Mutational study of an antibody Fv against a DUF3037 domain-containing protein

A helix-borne tryptophan was the most distinctive residue of the site examined on the target, a DUF3037 domain-containing protein from Bacteroidales. Its indole ring offered both a broad nonpolar face and a hydrogen-bond donor to the binder, an antibody Fv with a heavy chain (HC) and a light chain (LC). All structures were computed, and each mutation's effect was inferred from the predicted interface rather than measured.

Target sequence: MQGKHLYEYAVIRLVPKVEREEFFNVGVILFSKKANFIKSVCLVNEEKLKLYVSEVDRELVFAHLDVFNKICSGSKDGGPIAQLDVPERFRWLTAVRSSCIQTSRPHAGFSDDLDRTLERLFKELVL

Starting design: VH: QVQLVQSGAEVKKPGASVKVSCKASGYTFTDYAMHWVRQAPGQGLEWMGYIRPYNGNTKYNEKFRGKATMTSDTSASTAYMELSSLRSDDTAVYYCARNIGSGISMAYWGQGTTVTVSS VL: DIVMTQSPSTLSASVGDRVTITCKASQDILLFRAWYQQKPGKAPKLLISDGTTLQSGVPSRFSGSGSGTEFTLTISSLQPDDFATYFCQQYREFPLTFGQGTKLEIK

A model of the two together, with the target as the first chain:
Amino acid sequence: MQGKHLYEYAVIRLVPKVEREEFFNVGVILFSKKANFIKSVCLVNEEKLKLYVSEVDRELVFAHLDVFNKICSGSKDGGPIAQLDVPERFRWLTAVRSSCIQTSRPHAGFSDDLDRTLERLFKELVL
Amino acid sequence: QVQLVQSGAEVKKPGASVKVSCKASGYTFTDYAMHWVRQAPGQGLEWMGYIRPYNGNTKYNEKFRGKATMTSDTSASTAYMELSSLRSDDTAVYYCARNIGSGISMAYWGQGTTVTVSS
Amino acid sequence: DIVMTQSPSTLSASVGDRVTITCKASQDILLFRAWYQQKPGKAPKLLISDGTTLQSGVPSRFSGSGSGTEFTLTISSLQPDDFATYFCQQYREFPLTFGQGTKLEIK
């Protein structure tokens, strides 16, 4: 069981105002170098977002989240960063930066079914 | 620790070609794209394109398609850019640059190679 | 192509001054933007990338701010080492494009 697929995951965070150091979880990204796997699942809780409308523009949040997911999937619409290979895209997507969409640090694990692991993490950490 | 060392200055006549090399060290050459950027005398920076050494794939700025040919030799950890049919307005400094580890911005630059095209 | 327009083209300032250089993008580039410093005869040096992220080893007197359509590089207290030419860059789409440069000169 252990050692089939080494993966890393990070929680995707919505950060309304960086200076306040407040955030809430909006998704999970999961990566495995050897499996050449990268995938994200996202859902923004609109009730939580309403609490921050005075601090962040809703259109800006969804523009950043949209491009985050396009980079993750390698879509041409994600621009030059989406054209990088899978490990480079994961490193960019999880790098520390001042943005309304950020991630936790990556966390390692082992899985025999990366898609199922991603679904489980999403349900546990976001829903 | 990342180093990009470029070949020396070149003086060429119009119509000739030139091949600039960029030898990389201090990292796994095949893990990152290598960009080429030109700077004409007294001018700004122009992105020419990149090559991905692990598979040889290239992306060109259309302005330089047919002028520039980018290749690499993974066994030598070296990227190359060849300029064909040189004209006097190809006189410039040509830089190789590697993207930052987590993005596309160019954090590591070669020292530049001056190509002078004169009759 | 995305056109990057810097202002001013030349800026004269004294050591200790606060200076601001502006870059306008012809379309929204979100956080896919960077600033470079270049001294004569030298390769460009990356200062800021991915919006406002300061690169390792770059002094904290350098900062970025603004939006994906108009953004700035600020030097809070100018030092002798800061007199150089500064370029903004976008990487929202290919081809990658730079601003035309701002030369920062000693007054």

Residues were numbered sequentially along each chain. In the starting model, that tryptophan, target Trp92, met LC Leu31, LC Phe32, LC Asp50 and the backbone of HC Ser102. LC Leu30 lay against target Ala63, His64 and Val67, while HC Ile104 covered target Pro80 and Ile81.

(1) Isoleucine in place of LC Leu31, in CDR-L1, was predicted to weaken binding greatly relative to the starting design. Both side chains rested against target Trp92, so the contacts did not explain the loss. Isoleucine branches closer to the backbone than leucine and may have fitted less comfortably beside the ring.

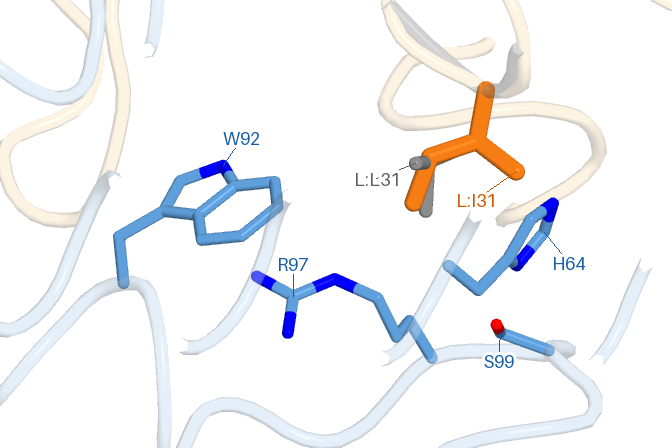
Isoleucine (orange) in place of LC Leu31 (gray), with target His64, Trp92, Arg97 and Ser99 (blue). Here and below, any dashes link polar atoms that lie close in one sampled model; the text follows the consensus of the predictions, so the two can differ.

(2) Asparagine in place of HC Asp31, in CDR-H1, with serine in place of HC Gly103, in CDR-H3, left computed binding about the same. The aspartate had grazed target Glu88 and Arg91, whereas asparagine grazed only Glu88. Serine kept glycine's faint contact with target Trp92 and also brushed Ile81, while LC Phe94 lost its packing against target Gln83. These modest substitutions seemed tolerable together, but neither was retained.

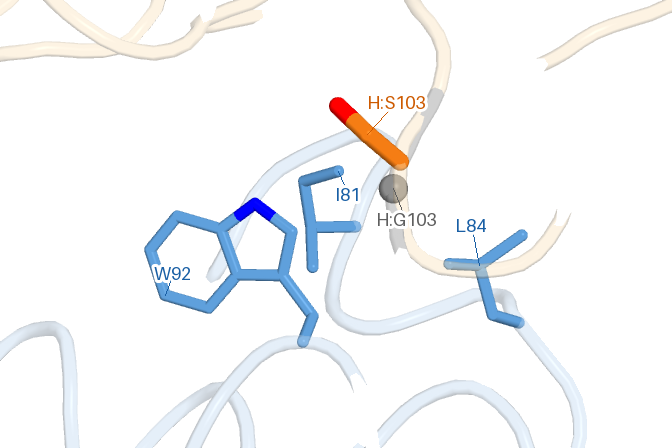
Serine in place of HC Gly103, with target Ile81, Leu84 and Trp92.

(3) With asparagine in place of LC Arg92, in CDR-L3, computed binding went down sharply. Arginine had hydrogen-bonded to the backbone of Asp77 in a target loop, and the mutant could not be placed reliably on the target. Asparagine can also donate hydrogen bonds, but it was probably too short to reach this partner.

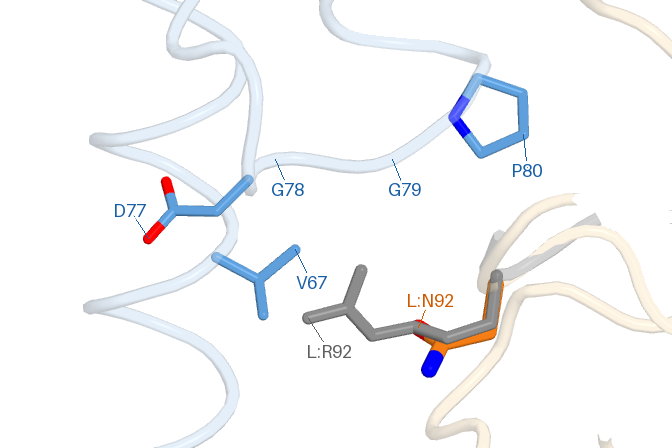
Asparagine in place of LC Arg92, with target Val67, Asp77, Gly78, Gly79 and Pro80.

(4) Arginine in place of HC Gly103 brought a large predicted loss. Glycine had only skimmed target Trp92, and the new complex was too uncertain for its contacts to be read. A long, charged side chain was plausibly hard to accommodate beside this largely nonpolar surface.

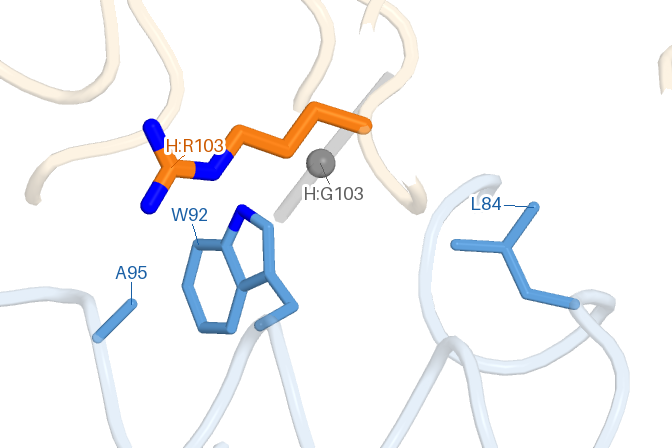
Arginine in place of HC Gly103, with target Leu84, Trp92 and Ala95.

(5) Methionine in place of HC Ile104, in CDR-H3, combined with glutamate in place of LC Asp50, in CDR-L2, was expected to hurt binding severely. Isoleucine had covered target Pro80 and Ile81. Aspartate had packed against and hydrogen-bonded to target Trp92 while forming a salt bridge with target Arg97. No dependable arrangement emerged for the mutant. Both replacements preserved chemical character, suggesting that shape or length mattered, although either could have been responsible.

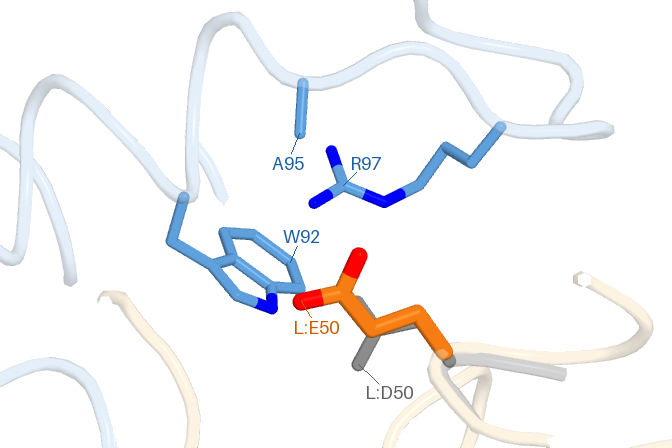
Glutamate in place of LC Asp50, superimposed on the earlier design's pose, with target Trp92, Ala95 and Arg97.

(6) Asparagine in place of HC Asp31, now paired with glycine in place of HC Ala107 in CDR-H3, was predicted to strengthen binding. Asparagine again stayed in light contact with target Glu88 but not Arg91, and neither residue at HC position 107 touched the target consistently. The contacts did not account for the gain, and neither mutation was tested alone. Both were carried forward in what became the best design so far.

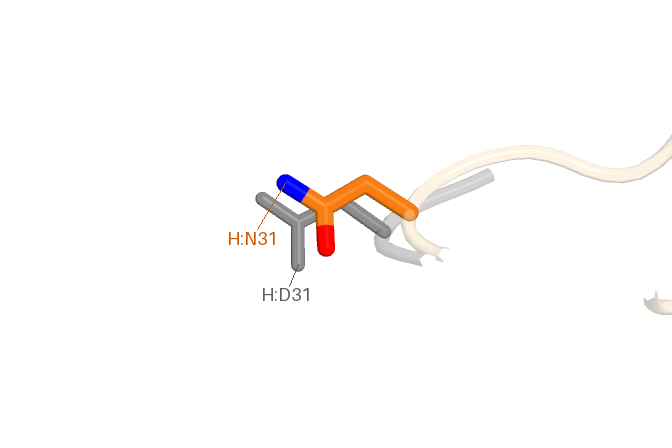
Asparagine in place of HC Asp31, with no target residue near enough to be drawn.

(7) Phenylalanine in place of HC Gly103, together with isoleucine in place of LC Tyr91 in CDR-L3, sent computed binding far down from that of the best design so far. Glycine had lightly touched target Ile81, Leu84 and Trp92, and tyrosine had grazed target Pro80 and Ile81. The mutant's position on the target was uncertain. Crowding by the new ring, removal of the old one, or both may have spoiled the fit.

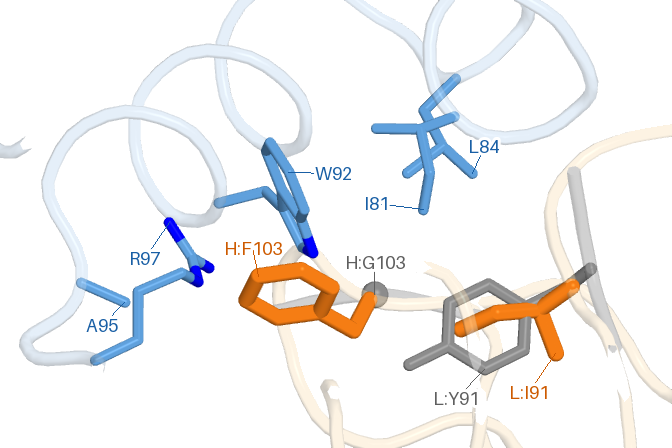
Phenylalanine in place of HC Gly103 and isoleucine in place of LC Tyr91, superimposed on the earlier design's pose, with target Ile81, Leu84, Trp92, Ala95 and Arg97.

(8) Lysine in place of HC Tyr54, in CDR-H2, gave a predicted gain. Tyrosine had made no lasting contact, whereas lysine formed a salt bridge with Asp85 in a target loop. A flexible, positively charged side chain probably suited this acidic part of the site, even though the backbone hydrogen bond between HC Ser102 and target Trp92 disappeared. The lysine was kept.

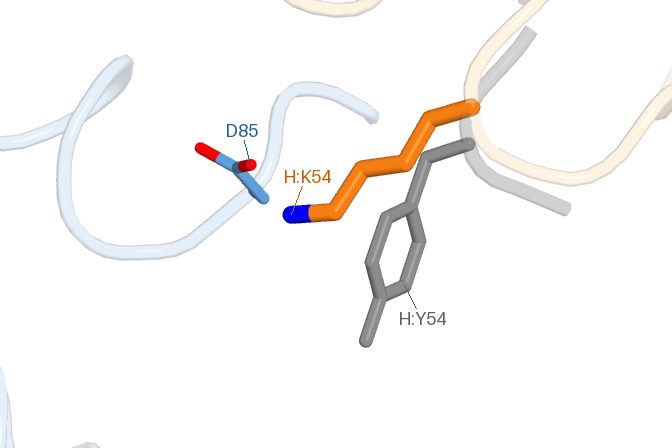
Lysine in place of HC Tyr54, with target Asp85.

(9) Aspartate in place of HC Ser102 and threonine in place of HC Gly103, neighbours in CDR-H3, were together predicted to weaken binding substantially. Serine had sat closely against target Arg91 and Trp92, but aspartate scarcely reached them, despite its potential to pair with arginine. Threonine brushed target Ile81 and Trp92, where glycine had brushed Leu84 and Trp92. Looser packing was a plausible cause, although the two mutations' effects could not be separated.

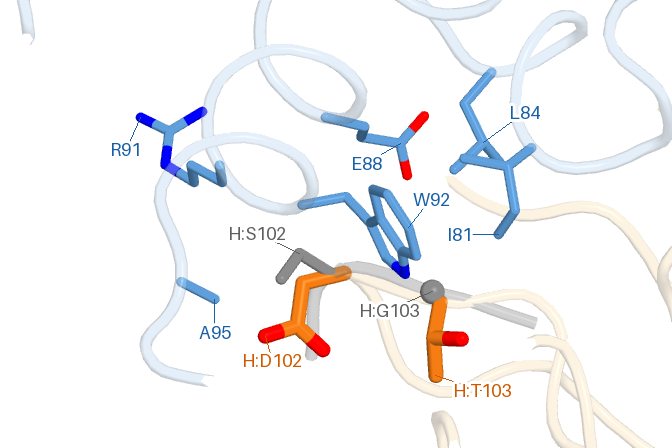
Aspartate in place of HC Ser102 and threonine in place of HC Gly103, with target Ile81, Leu84, Glu88, Arg91, Trp92 and Ala95.

(10) With leucine in place of HC Ala33, in CDR-H1, computed binding went up. Alanine had made no consistent contact, while the longer leucine just reached target Leu84. It may have extended the nonpolar interface, although so slight a contact offered only a partial explanation. The leucine joined the best design so far.

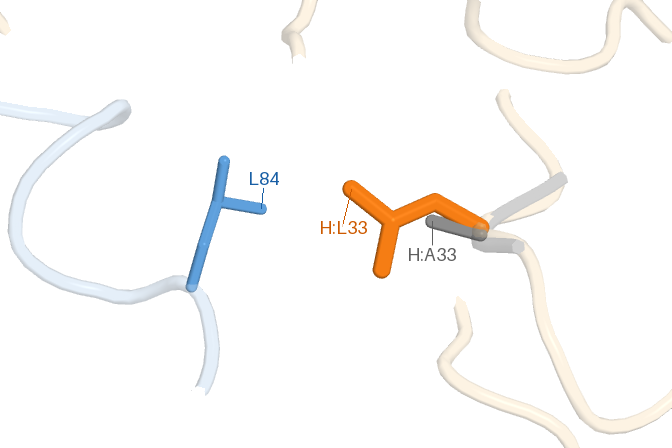
Leucine in place of HC Ala33, with target Leu84.

(11) Tryptophan in place of HC Gly103 was expected to hurt binding greatly. Where glycine had skimmed target Ile81, Leu84 and Trp92, the new ring pressed against Trp92 and Ala95. However, HC Ser102 lost its packing against target Arg91, and LC Arg92 its hydrogen bond to target Asp77. The added bulk appeared to gain local contact at the expense of the wider interface.

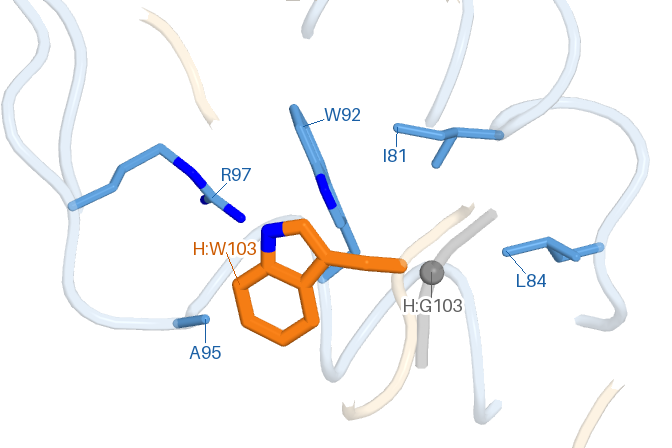
Tryptophan in place of HC Gly103, with target Ile81, Leu84, Trp92, Ala95 and Arg97.

(12) Leucine in place of HC Arg52, in CDR-H2, produced a large predicted loss. This arginine, initially hydrogen-bonded to the backbone of target Gln83, formed a salt bridge with target Glu88 in the best design so far. A leucine side chain could supply neither interaction, which may explain why the mutant could not be positioned with confidence.

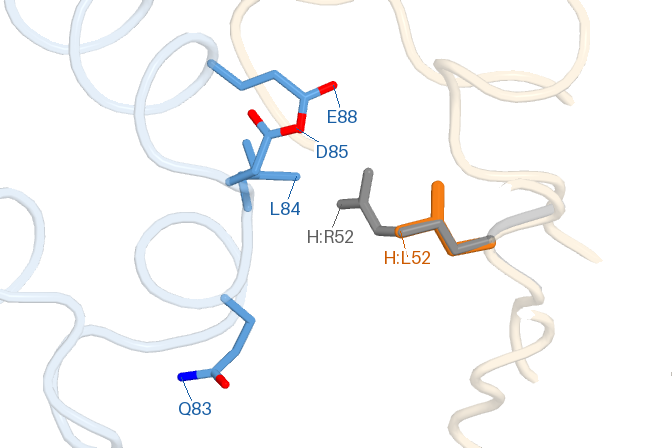
Leucine in place of HC Arg52, superimposed on the earlier design's pose, with target Gln83, Leu84, Asp85 and Glu88.

(13) With valine in place of LC Tyr91, computed binding went down steeply. Both residues only grazed target Pro80 and Ile81, but contacts changed elsewhere. HC Leu33, Lys54 and Asn99 gained interactions with target Leu84, Asp85 and Glu88, respectively. Meanwhile, LC Asp50 lost its packing against target Trp92 and its salt bridge with target Arg97, and LC Arg92 lost its bond to target Asp77. The tyrosine may therefore have helped to seat the light chain, a role for which the heavy-chain gains apparently could not compensate.

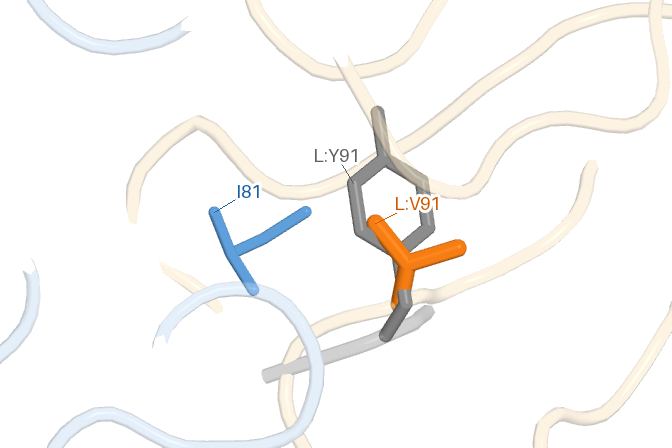
Valine in place of LC Tyr91, with target Ile81.

(14) Methionine in place of HC Gly103 was predicted to weaken binding markedly. It retained a faint contact with target Trp92 but lost those that glycine had made with target Ile81 and Leu84. Even a flexible, nonpolar side chain seemed poorly accommodated, pointing to size as the likely difficulty.

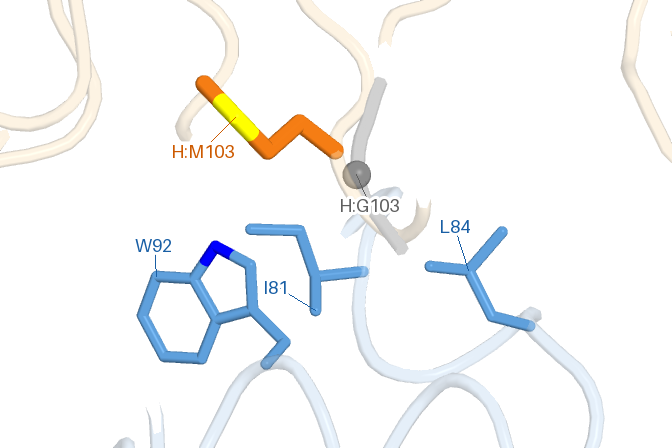
Methionine in place of HC Gly103, with target Ile81, Leu84 and Trp92.

(15) Serine in place of LC Thr52, in CDR-L2, made no appreciable difference to computed binding. Both residues lightly touched Ser98 in a target loop, suggesting that threonine's methyl group contributed little. The salt bridge between HC Lys54 and target Asp85, absent from the model of the best design so far, reappeared. The serine was not adopted.

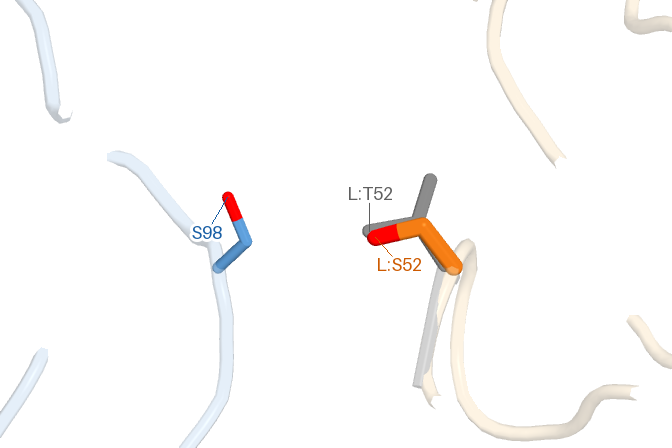
Serine in place of LC Thr52, with target Ser98.

The best design overall was design 10, which carried HC Asn31, Leu33, Lys54 and Gly107 with an unchanged light chain. It showed a large predicted gain over the start.

Final design: VH: QVQLVQSGAEVKKPGASVKVSCKASGYTFTNYLMHWVRQAPGQGLEWMGYIRPKNGNTKYNEKFRGKATMTSDTSASTAYMELSSLRSDDTAVYYCARNIGSGISMGYWGQGTTVTVSS VL: DIVMTQSPSTLSASVGDRVTITCKASQDILLFRAWYQQKPGKAPKLLISDGTTLQSGVPSRFSGSGSGTEFTLTISSLQPDDFATYFCQQYREFPLTFGQGTKLEIK

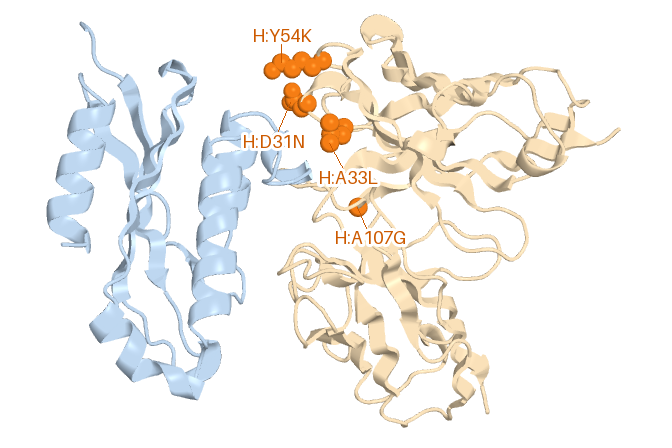
The final complex, with the target in pale blue, the binder in pale orange and the side chains that differ from the start as orange spheres.

Taken together, the predictions favored nonpolar cover for the target's helical surface. LC Leu30 lay against target Ala63, His64 and Val67; LC Leu31 against target Trp92; and LC Phe32 across target Val67, Ile71, Ile81 and Trp92. HC Ile104, LC Phe94 and LC Leu96 gathered around target Pro80, while the small HC Ser102 fitted against target Glu88, Arg91 and Trp92. Charged side chains of suitable reach completed the interface: HC Arg52 for target Glu88, LC Arg92 for the backbone of target Asp77, and LC Asp50 for target Trp92 and Arg97.

The mutations expected to help lay outside this core. They were lysine at HC position 54, although its salt bridge came and went, leucine at HC position 33, and the pairing of HC Asn31 with HC Gly107. The predictions favored keeping HC position 103 as glycine, or perhaps serine, and retaining LC Tyr91, although both made only faint contact with the target. They disfavored bulk at HC position 103, shorter neutral replacements for either interface arginine, and the β-branched residues tried at LC positions 31 and 91.